# Building a binder against an arginine-rich face of a DUF6879 protein

The target was a DUF6879 domain-containing protein from *Kitasatospora*; the sequence shown may be a single domain of it. The binder was a 94-residue minibinder. Its structures and the outcomes below were computed by a structure prediction model, not measured, so whether any of these designs really binds is unknown.

Target sequence: MPLRAPDFATLLRGARRTAAHLELRDSYNYTCDAPTVPLIRETVDRGVVLRRARIVAEPLADAMLSAYCAAGESVRWLPRSQASGIALPGKDFWLIDNRLVLFHWYTDNGAWAGHHFTGDPGAVKLCSAAFEAVWTRSLPHRSLLARPS

Starting design: GKPKNQYKKGEPIYANIGLKKDKSKAVIAPFELEDGKLKLTISPQEGSEEIDLSEEDEKELAEYYNRLVNEDLTRDEEDEILDKMDEIVQRILA

Modelled complex:
Amino acid sequence: MPLRAPDFATLLRGARRTAAHLELRDSYNYTCDAPTVPLIRETVDRGVVLRRARIVAEPLADAMLSAYCAAGESVRWLPRSQASGIALPGKDFWLIDNRLVLFHWYTDNGAWAGHHFTGDPGAVKLCSAAFEAVWTRSLPHRSLLARPS
Amino acid sequence: GKPKNQYKKGEPIYANIGLKKDKSKAVIAPFELEDGKLKLTISPQEGSEEIDLSEEDEKELAEYYNRLVNEDLTRDEEDEILDKMDEIVQRILA
Repeated sequence: MPLRAPDFATLLRGARRTAAHLELRDSYNYTCDAPTVPLIRETVDRGVVLRRARIVAEPLADAMLSAYCAAGESVRWLPRSQASGIALPGKDFWLIDNRLVLFHWYTDNGAWAGHHFTGDPGAVKLCSAAFEAVWTRSLPHRSLLARPS
Repeated sequence: GKPKNQYKKGEPIYANIGLKKDKSKAVIAPFELEDGKLKLTISPQEGSEEIDLSEEDEKELAEYYNRLVNEDLTRDEEDEILDKMDEIVQRILA
């Protein structure tokens, strides 16, 4: 594939302090993802704080969320019914260093369809507020994993 | 805490830059060594472009790059250096 405008990997490699990822779908098609877990591990190893929040209809046992957590992300989830009072930008996004936003979206089958990044202060403020509102209401991924006793 | 100096020799160091006066336009700019010389490629929203650095600009950026990969820096010191590199790139692209 030819080299393109900044993709997710390039954007994350430029993170200095924080990266916050808001996910809005119940499910994703991971077969089209580049090797994201090693990239996350590299980024955490640089000392970047990575947080991921997923808004879902139901509690999720998603193997990739567990892999992100094992790679060093703080992973949380929020029931969709509890997000109705939050102003959301309508697309998944990465907010990098509270400076840059990568909005991204998916096909109906959950495959990565496109992205747009911006440093617009209005977009940054919207995404920061949305992410933090979700984060403070959300529950840690590990606290919801069912474990037979 | 975590170790302070996380940048490795021979690997790209990236800057996430809001370009120009209009911060709604942004670029990601890896700084890479190629054949011992610092190379800069910018990646705006669409496409990518290798930037021909003047000898003076290449020298200045290379000095910052080498500090990041060789020195034991605090996170604040790293941020200061990265901010200087960002300023240089913004000047080059002005």

The starting design met the target through two elements. Its second helix laid a row of acids, Asp76, Asp79, Asp83 and Asp86, against target arginines Arg16, Arg17 and Arg99. Its first two strands covered the target helix around Thr10 and Leu11 and reached Phe117, while the loop between them paired backbone to backbone with target Gly119 and Asp120.

## 1. Ala26Val/Ile28His

Both changes fell on the binder's second strand. Ala26 packed against target Phe117, and Ile28 against target Thr10 and Leu11. Predicted affinity for this double mutant went down, so the starting design remained the incumbent. The model did not place the new side chains reliably. A plausible reason is that polar histidine suited the nonpolar Leu11 less well than isoleucine, though valine's share can't be separated.

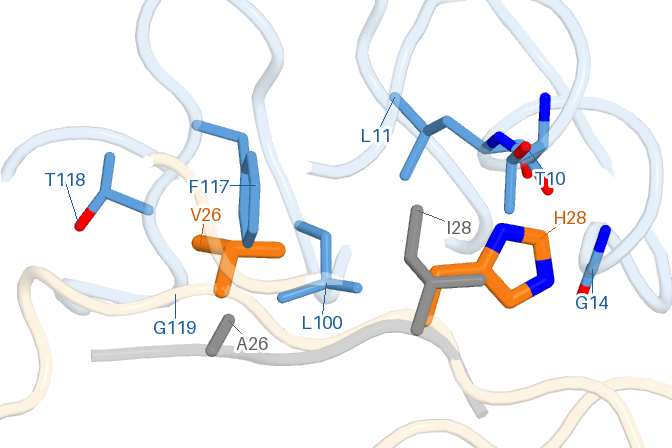
Ala26Val/Ile28His laid onto the earlier design's pose, with old side chains gray, new ones orange, and target residues including Thr10, Leu11 and Phe117 blue. Here and below, any dashes link polar atoms that lie close in one sampled model; the text goes by what most predictions agree on, which may be fewer bonds.

## 2. Gln6Glu/Ser43Ala

Gln6, in a loop near the binder's N-terminus, made only marginal contact with target Arg46. Ser43, on the third strand, had no lasting contact. The pair was a large loss for predicted binding and was not kept. No trustworthy new contacts emerged. An acid near Arg46 ought to be favorable on charge alone, so the contacts don't explain the result.

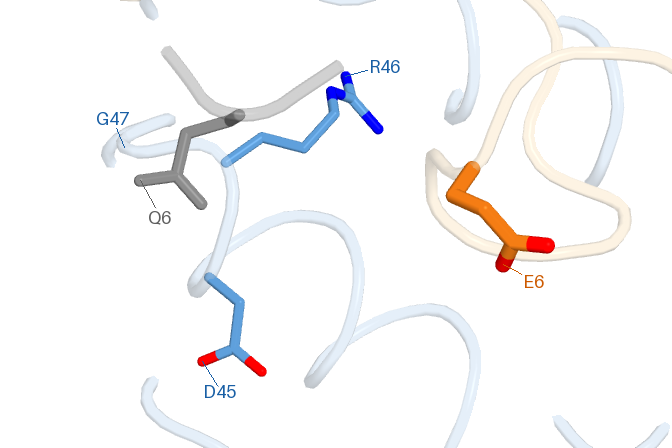
Gln6Glu laid onto the earlier design's pose, near target residues Asp45, Arg46 and Gly47.

## 3. Leu82Val/Asp86Gly

These changes sat on the second helix. Leu82 packed on target Arg16 and hydrogen-bonded to it through its own backbone; Asp86 formed salt bridges with target Arg16 and Arg99. The takeaway for this mutant was that predicted binding deteriorated, and the incumbent stood. The variant's interface was not resolved with confidence. Both replacements were smaller, so the likely cost was lost coverage of Arg16, with no way to divide it between them.

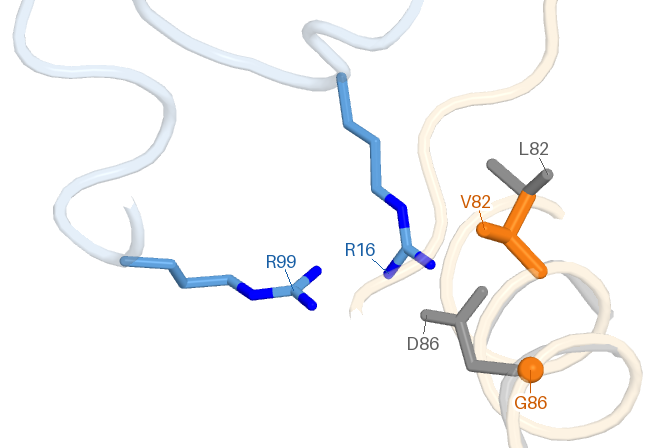
Leu82Val/Asp86Gly laid onto the earlier design's pose, with target residues Arg16 and Arg99.

## 4. Gln6Asp/Asn16Asp

Gln6 again grazed target Arg46. Asn16, on the first strand, was busier: its side chain hydrogen-bonded to the backbone of target Leu11 and Gly14, and it packed on Gly14 and Leu100. In silico, the double mutant should have much lower affinity for the target, and neither change was carried forward. Its new contacts could not be read reliably. Swapping Asn16's neutral amide for a charged acid may have upset that hydrogen bonding, but Gln6Asp could have contributed too.

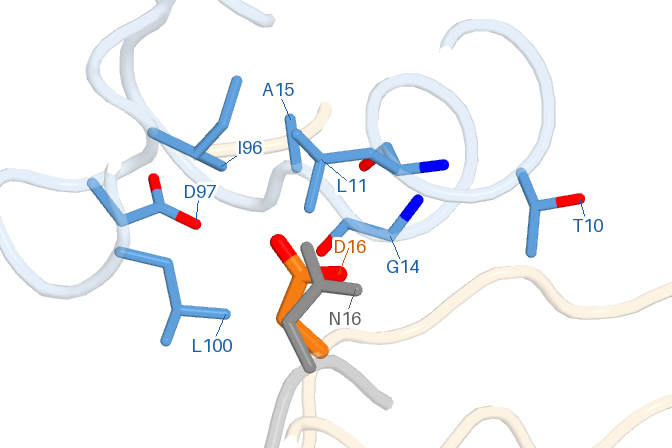
Asn16Asp laid onto the earlier design's pose, with target residues including Leu11, Gly14 and Leu100.

## 5. Ala26Lys

This single change returned to Ala26, the small strand residue against target Phe117. Set beside the incumbent, the mutant was predicted to be far weaker, and alanine stayed. The model gave no dependable placement for the lysine. A long, charged side chain was probably a poor substitute for a small nonpolar one facing an aromatic ring.

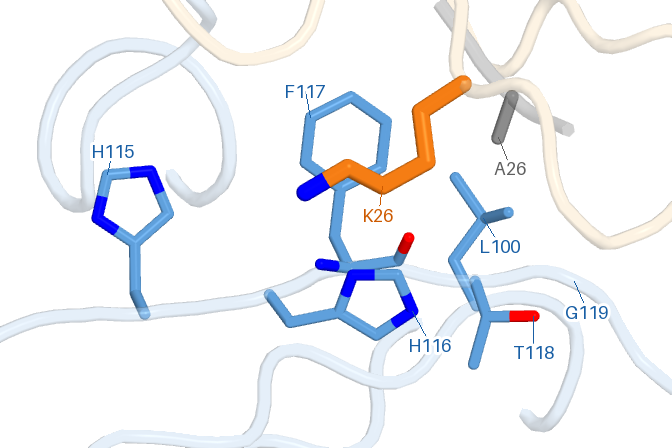
Ala26Lys laid onto the earlier design's pose, with target residues including His116, Phe117 and Thr118.

## 6. Lys4Tyr

Lys4 lay in the N-terminal loop and had no stable target contact. Measured against the incumbent, the mutant matched it in predicted binding, and the starting design was retained. Tyr4 did find a partner, packing against target Arg46. An aromatic ring can sit comfortably against an arginine, but here the added contact apparently counted for little.

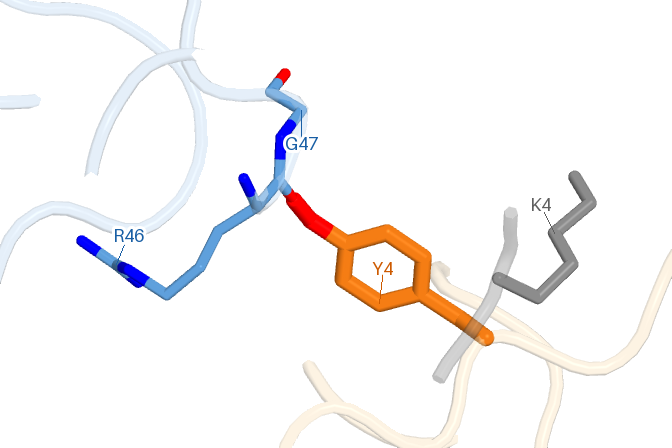
Lys4Tyr, with target residues Arg46 and Gly47.

## 7. Tyr14Trp

Tyr14, on the first strand, packed on target Thr10 and Arg13. Predicted affinity for the tryptophan mutant was down, and Tyr14 was kept. The model was unsure how the new residue met the target. Both side chains are aromatic, so the loss may reflect tryptophan's greater bulk or the missing tyrosine hydroxyl.

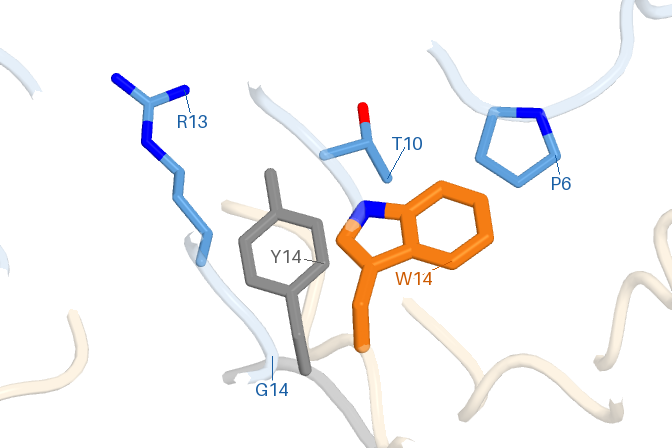
Tyr14Trp, with target residues including Thr10, Arg13 and Gly14.

## 8. Gln45His/Asp79Gln

Gln45, in a loop, brushed target Ala5 and Phe117. Asp79, on the second helix, formed a salt bridge with target Arg17. Together the changes were a large loss for predicted binding, and the incumbent was unchanged. No firm contacts could be assigned to either new residue. Glutamine is neutral and cannot form a salt bridge with Arg17, which is a likely part of the cost, although Gln45His was not tested apart from it.

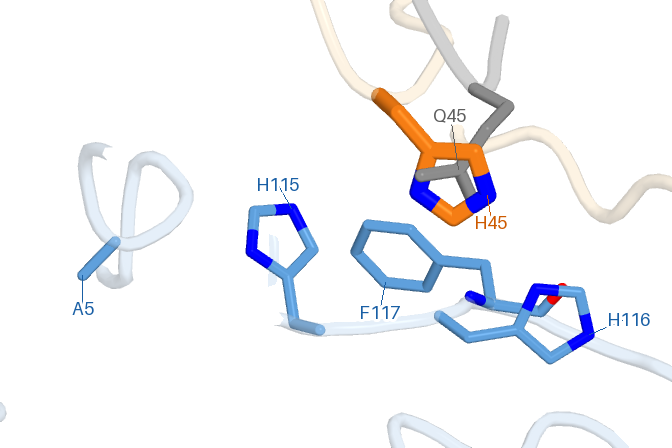
Gln45His, with target residues including Ala5, His116 and Phe117.

## 9. Gln45Glu/Asp76Glu

Gln45 had the same slight contact with target Ala5 and Phe117, while Asp76 formed a salt bridge with target Arg17. The takeaway for this mutant was weaker predicted binding, and both original residues stayed. The new interface was too uncertain to interpret. Glutamate keeps the negative charge at position 76, so loss of charge cannot be the reason there; its extra length might be.

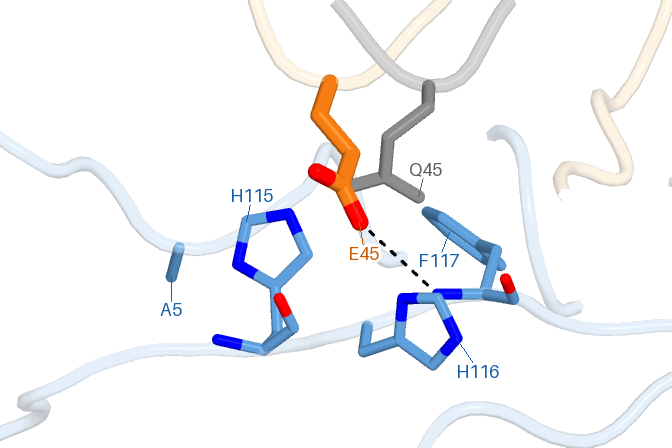
Gln45Glu, with target residues including Ala5, His116 and Phe117.

## 10. Ser24Gln/Asp76Glu

Asp76, the partner of target Arg17, changed again, this time alongside Ser24, a loop residue that just reached target Phe117 and Thr118. In silico, this mutant should bind the target far less tightly, and the starting design held its place. Once more, no reliable contacts could be read. Asp76Glu had now appeared in two predicted losses with different partners, which casts suspicion on it without proving the case.

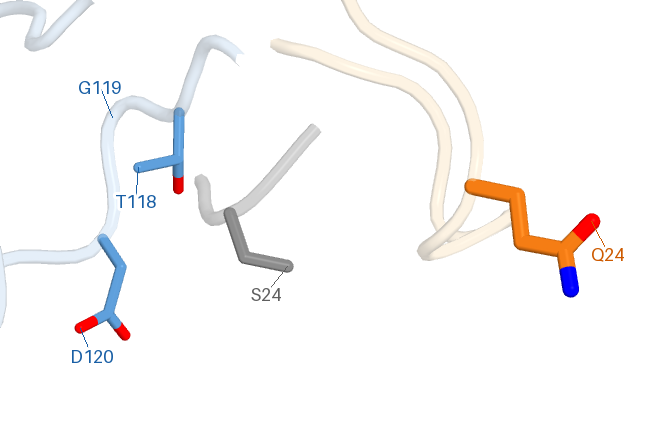
Ser24Gln laid onto the earlier design's pose, with target residues Thr118, Gly119 and Asp120.

## 11. Lys23Pro/Pro44Asp

Lys23, in the loop between the first two strands, paired through its backbone with target Gly119 and Asp120. Pro44, on the third strand, had no lasting contact. Against the incumbent, the double mutant was predicted to be stronger and became the new incumbent, carrying both changes. Pro23 kept the backbone pairing with Asp120 and packed on target Pro121; Asp44 just reached Phe117, and Gln45 gained a hydrogen bond to His116. The nonpolar contact between prolines may have helped, but the credit belongs to the pair.

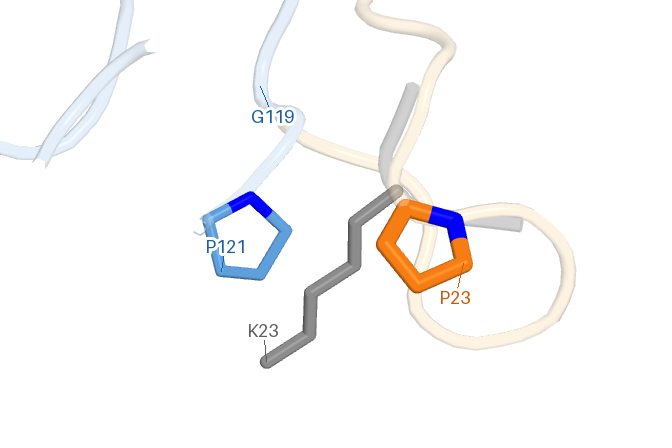
Lys23Pro, with target residues Gly119 and Pro121.

## 12. Pro23Glu/Ile28Thr

Pro23 paired with the backbone of target Asp120 and packed on Pro121, and Ile28 packed on target Thr10 and Leu11. The substitution set matched the incumbent in predicted binding, so Pro23 and Ile28 stayed. Glu23 preserved both of proline's contacts. Thr28 still packed on Thr10 and Leu11 and added Pro6, while Ser48 newly packed on target Leu3. With the main contacts intact, an even result was reasonable.

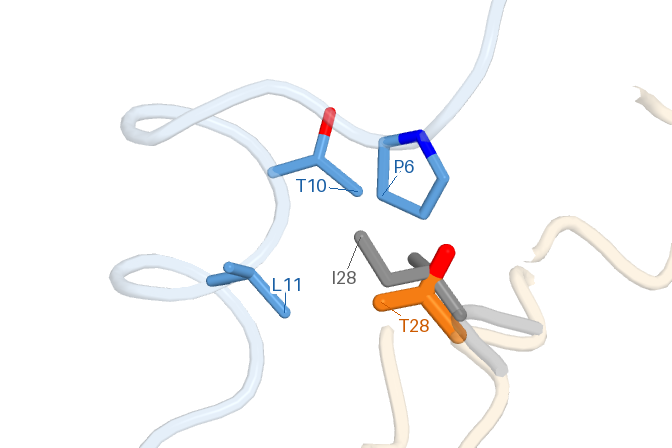
Ile28Thr, with target residues Pro6, Thr10 and Leu11.

## 13. Ser24Lys/Asp44Phe

In the incumbent, Ser24 hydrogen-bonded through its backbone to target Thr118, and Asp44 made slight contact with Phe117. Predicted affinity for this mutant was flat, and neither change was adopted. Lys24 kept the backbone bond and packed on target Asp120, its opposite in charge. Phe44 only skimmed Arg4, Ala5, Pro6 and Phe117. Gln6 gained a hydrogen bond to Arg46, but Gln45 lost its contacts with His116 and Asn16 its packing on Leu11, so gains and losses may have offset each other.

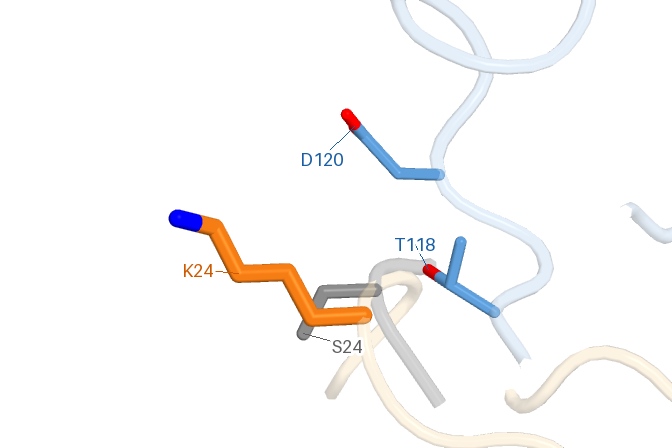
Ser24Lys, with target residues Thr118 and Asp120.

## 14. Asp79Tyr

Asp79 held its salt bridge with target Arg17. Replacing it with tyrosine was a large loss for predicted binding, and the aspartate stayed. The new residue was hardly idle: Tyr79 packed on target Arg16 and Arg17 and hydrogen-bonded to the backbone of Arg16, and Tyr14 gained a backbone hydrogen bond to Arg16. Those contacts apparently did not make up for the missing negative charge opposite Arg17.

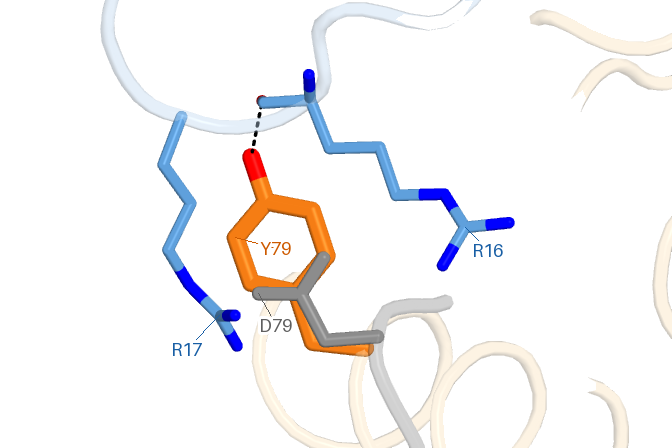
Asp79Tyr, with target residues Arg16 and Arg17.

## 15. Asp86Thr

Asp86, further along the same helix, formed salt bridges with target Arg16 and Arg99. The takeaway for its threonine mutant was improved predicted binding, and Thr86 joined Pro23 and Asp44 in the new incumbent. Thr86 itself scarcely met Arg16. Elsewhere, Ser24 paired with the backbone of target Gly119 and packed on Asp120, and Ser48 bonded to the backbone of Arg4; Pro23 lost its pairing with Asp120, and Asn16 its packing on Leu11. The charge at position 86 was evidently dispensable, but the contacts don't clearly explain a gain.

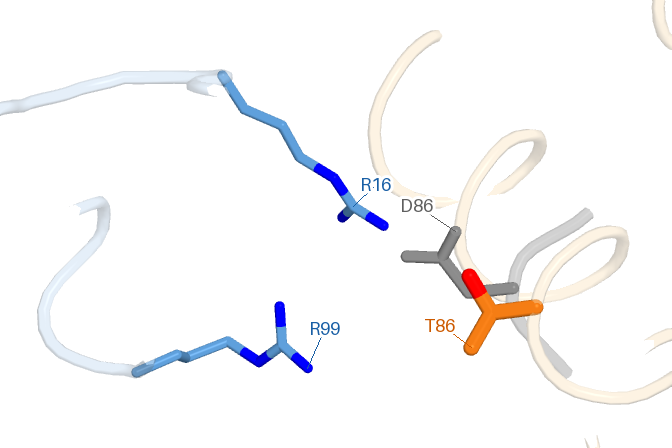
Asp86Thr, with target residues Arg16 and Arg99.

## 16. Lys4Tyr/Gly18Ile

Lys4 now packed on target Asp45, and Gly18, on the first strand, lightly touched Arg99. In silico, this double mutant should raise affinity for the target, and both changes entered the new incumbent. Tyr4 hydrogen-bonded to the backbone of target Arg46, and Ile18 packed on Arg99 and Gly119. Pro23 regained its backbone pairing with Gly119 and Asp120, and Asn16 its packing on Leu11, though Asn16 lost its bond to Gly14. Isoleucine probably helped by supplying a side chain where glycine had none. Lys4Tyr had been neutral alone, but in an earlier background, so the split remains open.

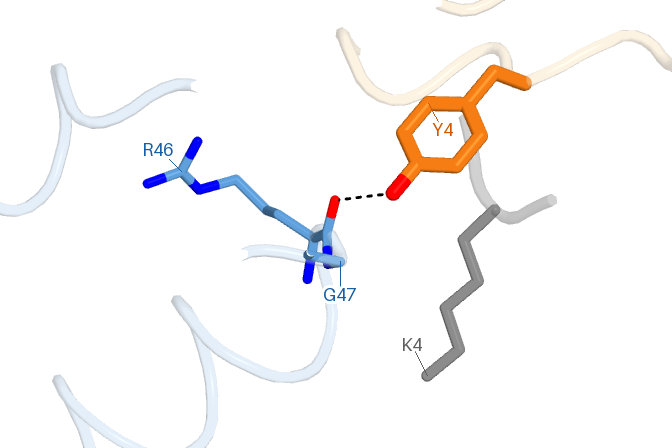
Lys4Tyr, with the old binder laid onto the new pose, near target residues Arg46 and Gly47.

## 17. Tyr4Trp/Ala15Trp

Tyr4 held the backbone of target Arg46, and Ala15, on the first strand, lightly touched Gly14. Against the incumbent, the double tryptophan mutant was predicted to be weaker, and neither change was kept. Trp4 packed on Arg46, and Trp15 touched no more than alanine had. Gln45 gained a hydrogen bond to the backbone of His115, but Gln6 lost its bond to Arg46 and Ile18 its packing on Arg99. Tryptophan lacks tyrosine's hydroxyl, which may account for the bond lost at position 4.

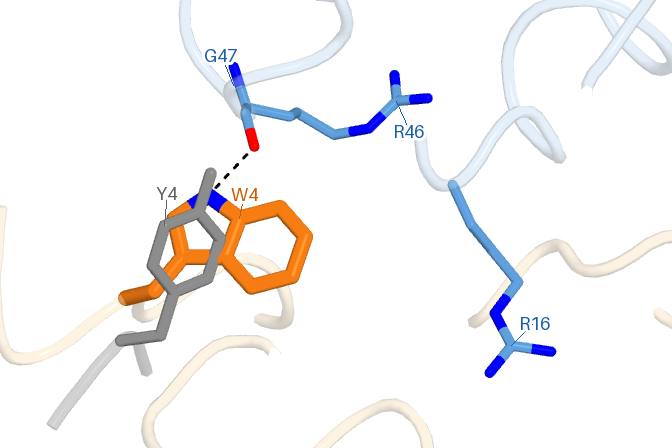
Tyr4Trp, with target residues Arg16, Arg46 and Gly47.

## 18. Ser43Arg/Gly47Leu

Ser43 lightly touched target Asp7 and Phe117, and Gly47, on the fourth strand, touched nothing consistently. This substitution set equaled the incumbent in predicted binding and was not adopted. Arg43 formed a salt bridge with target Asp7 and a hydrogen bond to Thr10, while Leu47 remained without a partner. Asn16 recovered its bond to the backbone of Gly14 but lost its packing on Leu11, and Ala26 lost its packing on Phe117. Those losses may have canceled the new charge pairing.

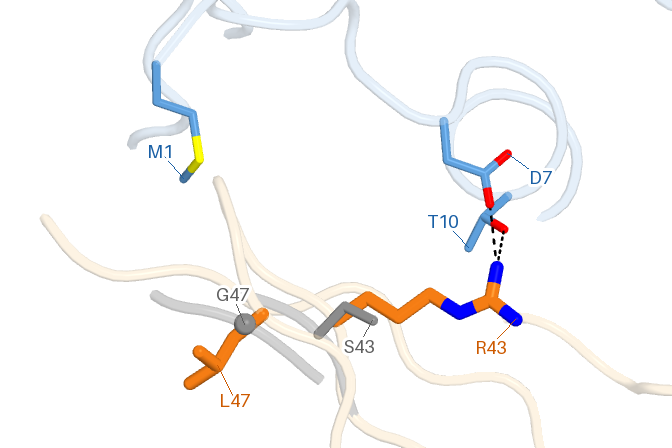
Ser43Arg/Gly47Leu, with target residues Met1, Asp7 and Thr10.

## What this target wants from a binder

The best design was the mutant from the sixteenth trial, carrying Lys4Tyr, Gly18Ile, Lys23Pro, Pro44Asp and Asp86Thr. Its predicted binding was far better than the starting design's.

Final design: GKPYNQYKKGEPIYANIILKKDPSKAVIAPFELEDGKLKLTISDQEGSEEIDLSEEDEKELAEYYNRLVNEDLTRDEEDEILDKMTEIVQRILA

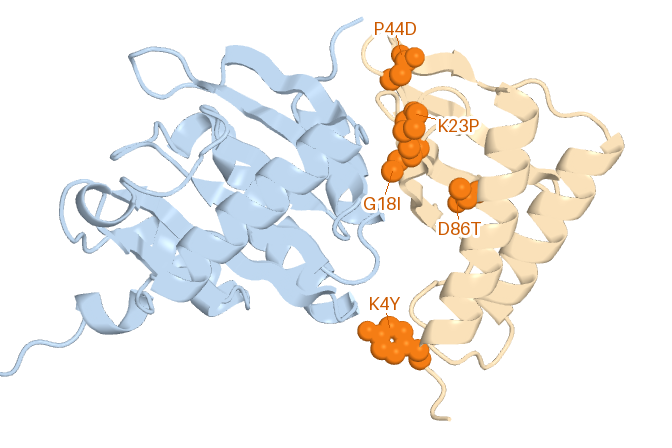
The whole final complex, with the target pale blue, the binder pale orange, and side chains that differ from the start shown as orange spheres.

The predictions favor acids on the second helix facing target Arg16 and Arg17, but only in the right places. Asp79 has the firmest support, since tyrosine alone was costly there. Aspartate also looks preferable to glutamate at position 76, though that change never appeared alone. Asp83 bridged Arg16 but was never varied. At position 86, threonine was favored over aspartate, so more negative charge is not always better.

On the strands, the predictions favor a small nonpolar residue at position 26 and tyrosine at position 14. Position 28 seems to want a side chain that can pack on Thr10 and Leu11: threonine was tolerated, while histidine appeared in a losing pair. Asn16 is best left alone, and isoleucine at position 18 is a promising way to cover Arg99 and Gly119.

In the loops, the backbone pairing of residue 23 with Gly119 and Asp120 seems worth preserving, with proline or glutamate both acceptable. Tyrosine suits position 4, and acids at position 6 are a risk, since both appeared in losing pairs. Positions 43 and 44 look more forgiving. The changes to avoid are a lysine against Phe117, the loss of Asp79's charge, and extra aromatic bulk at position 14.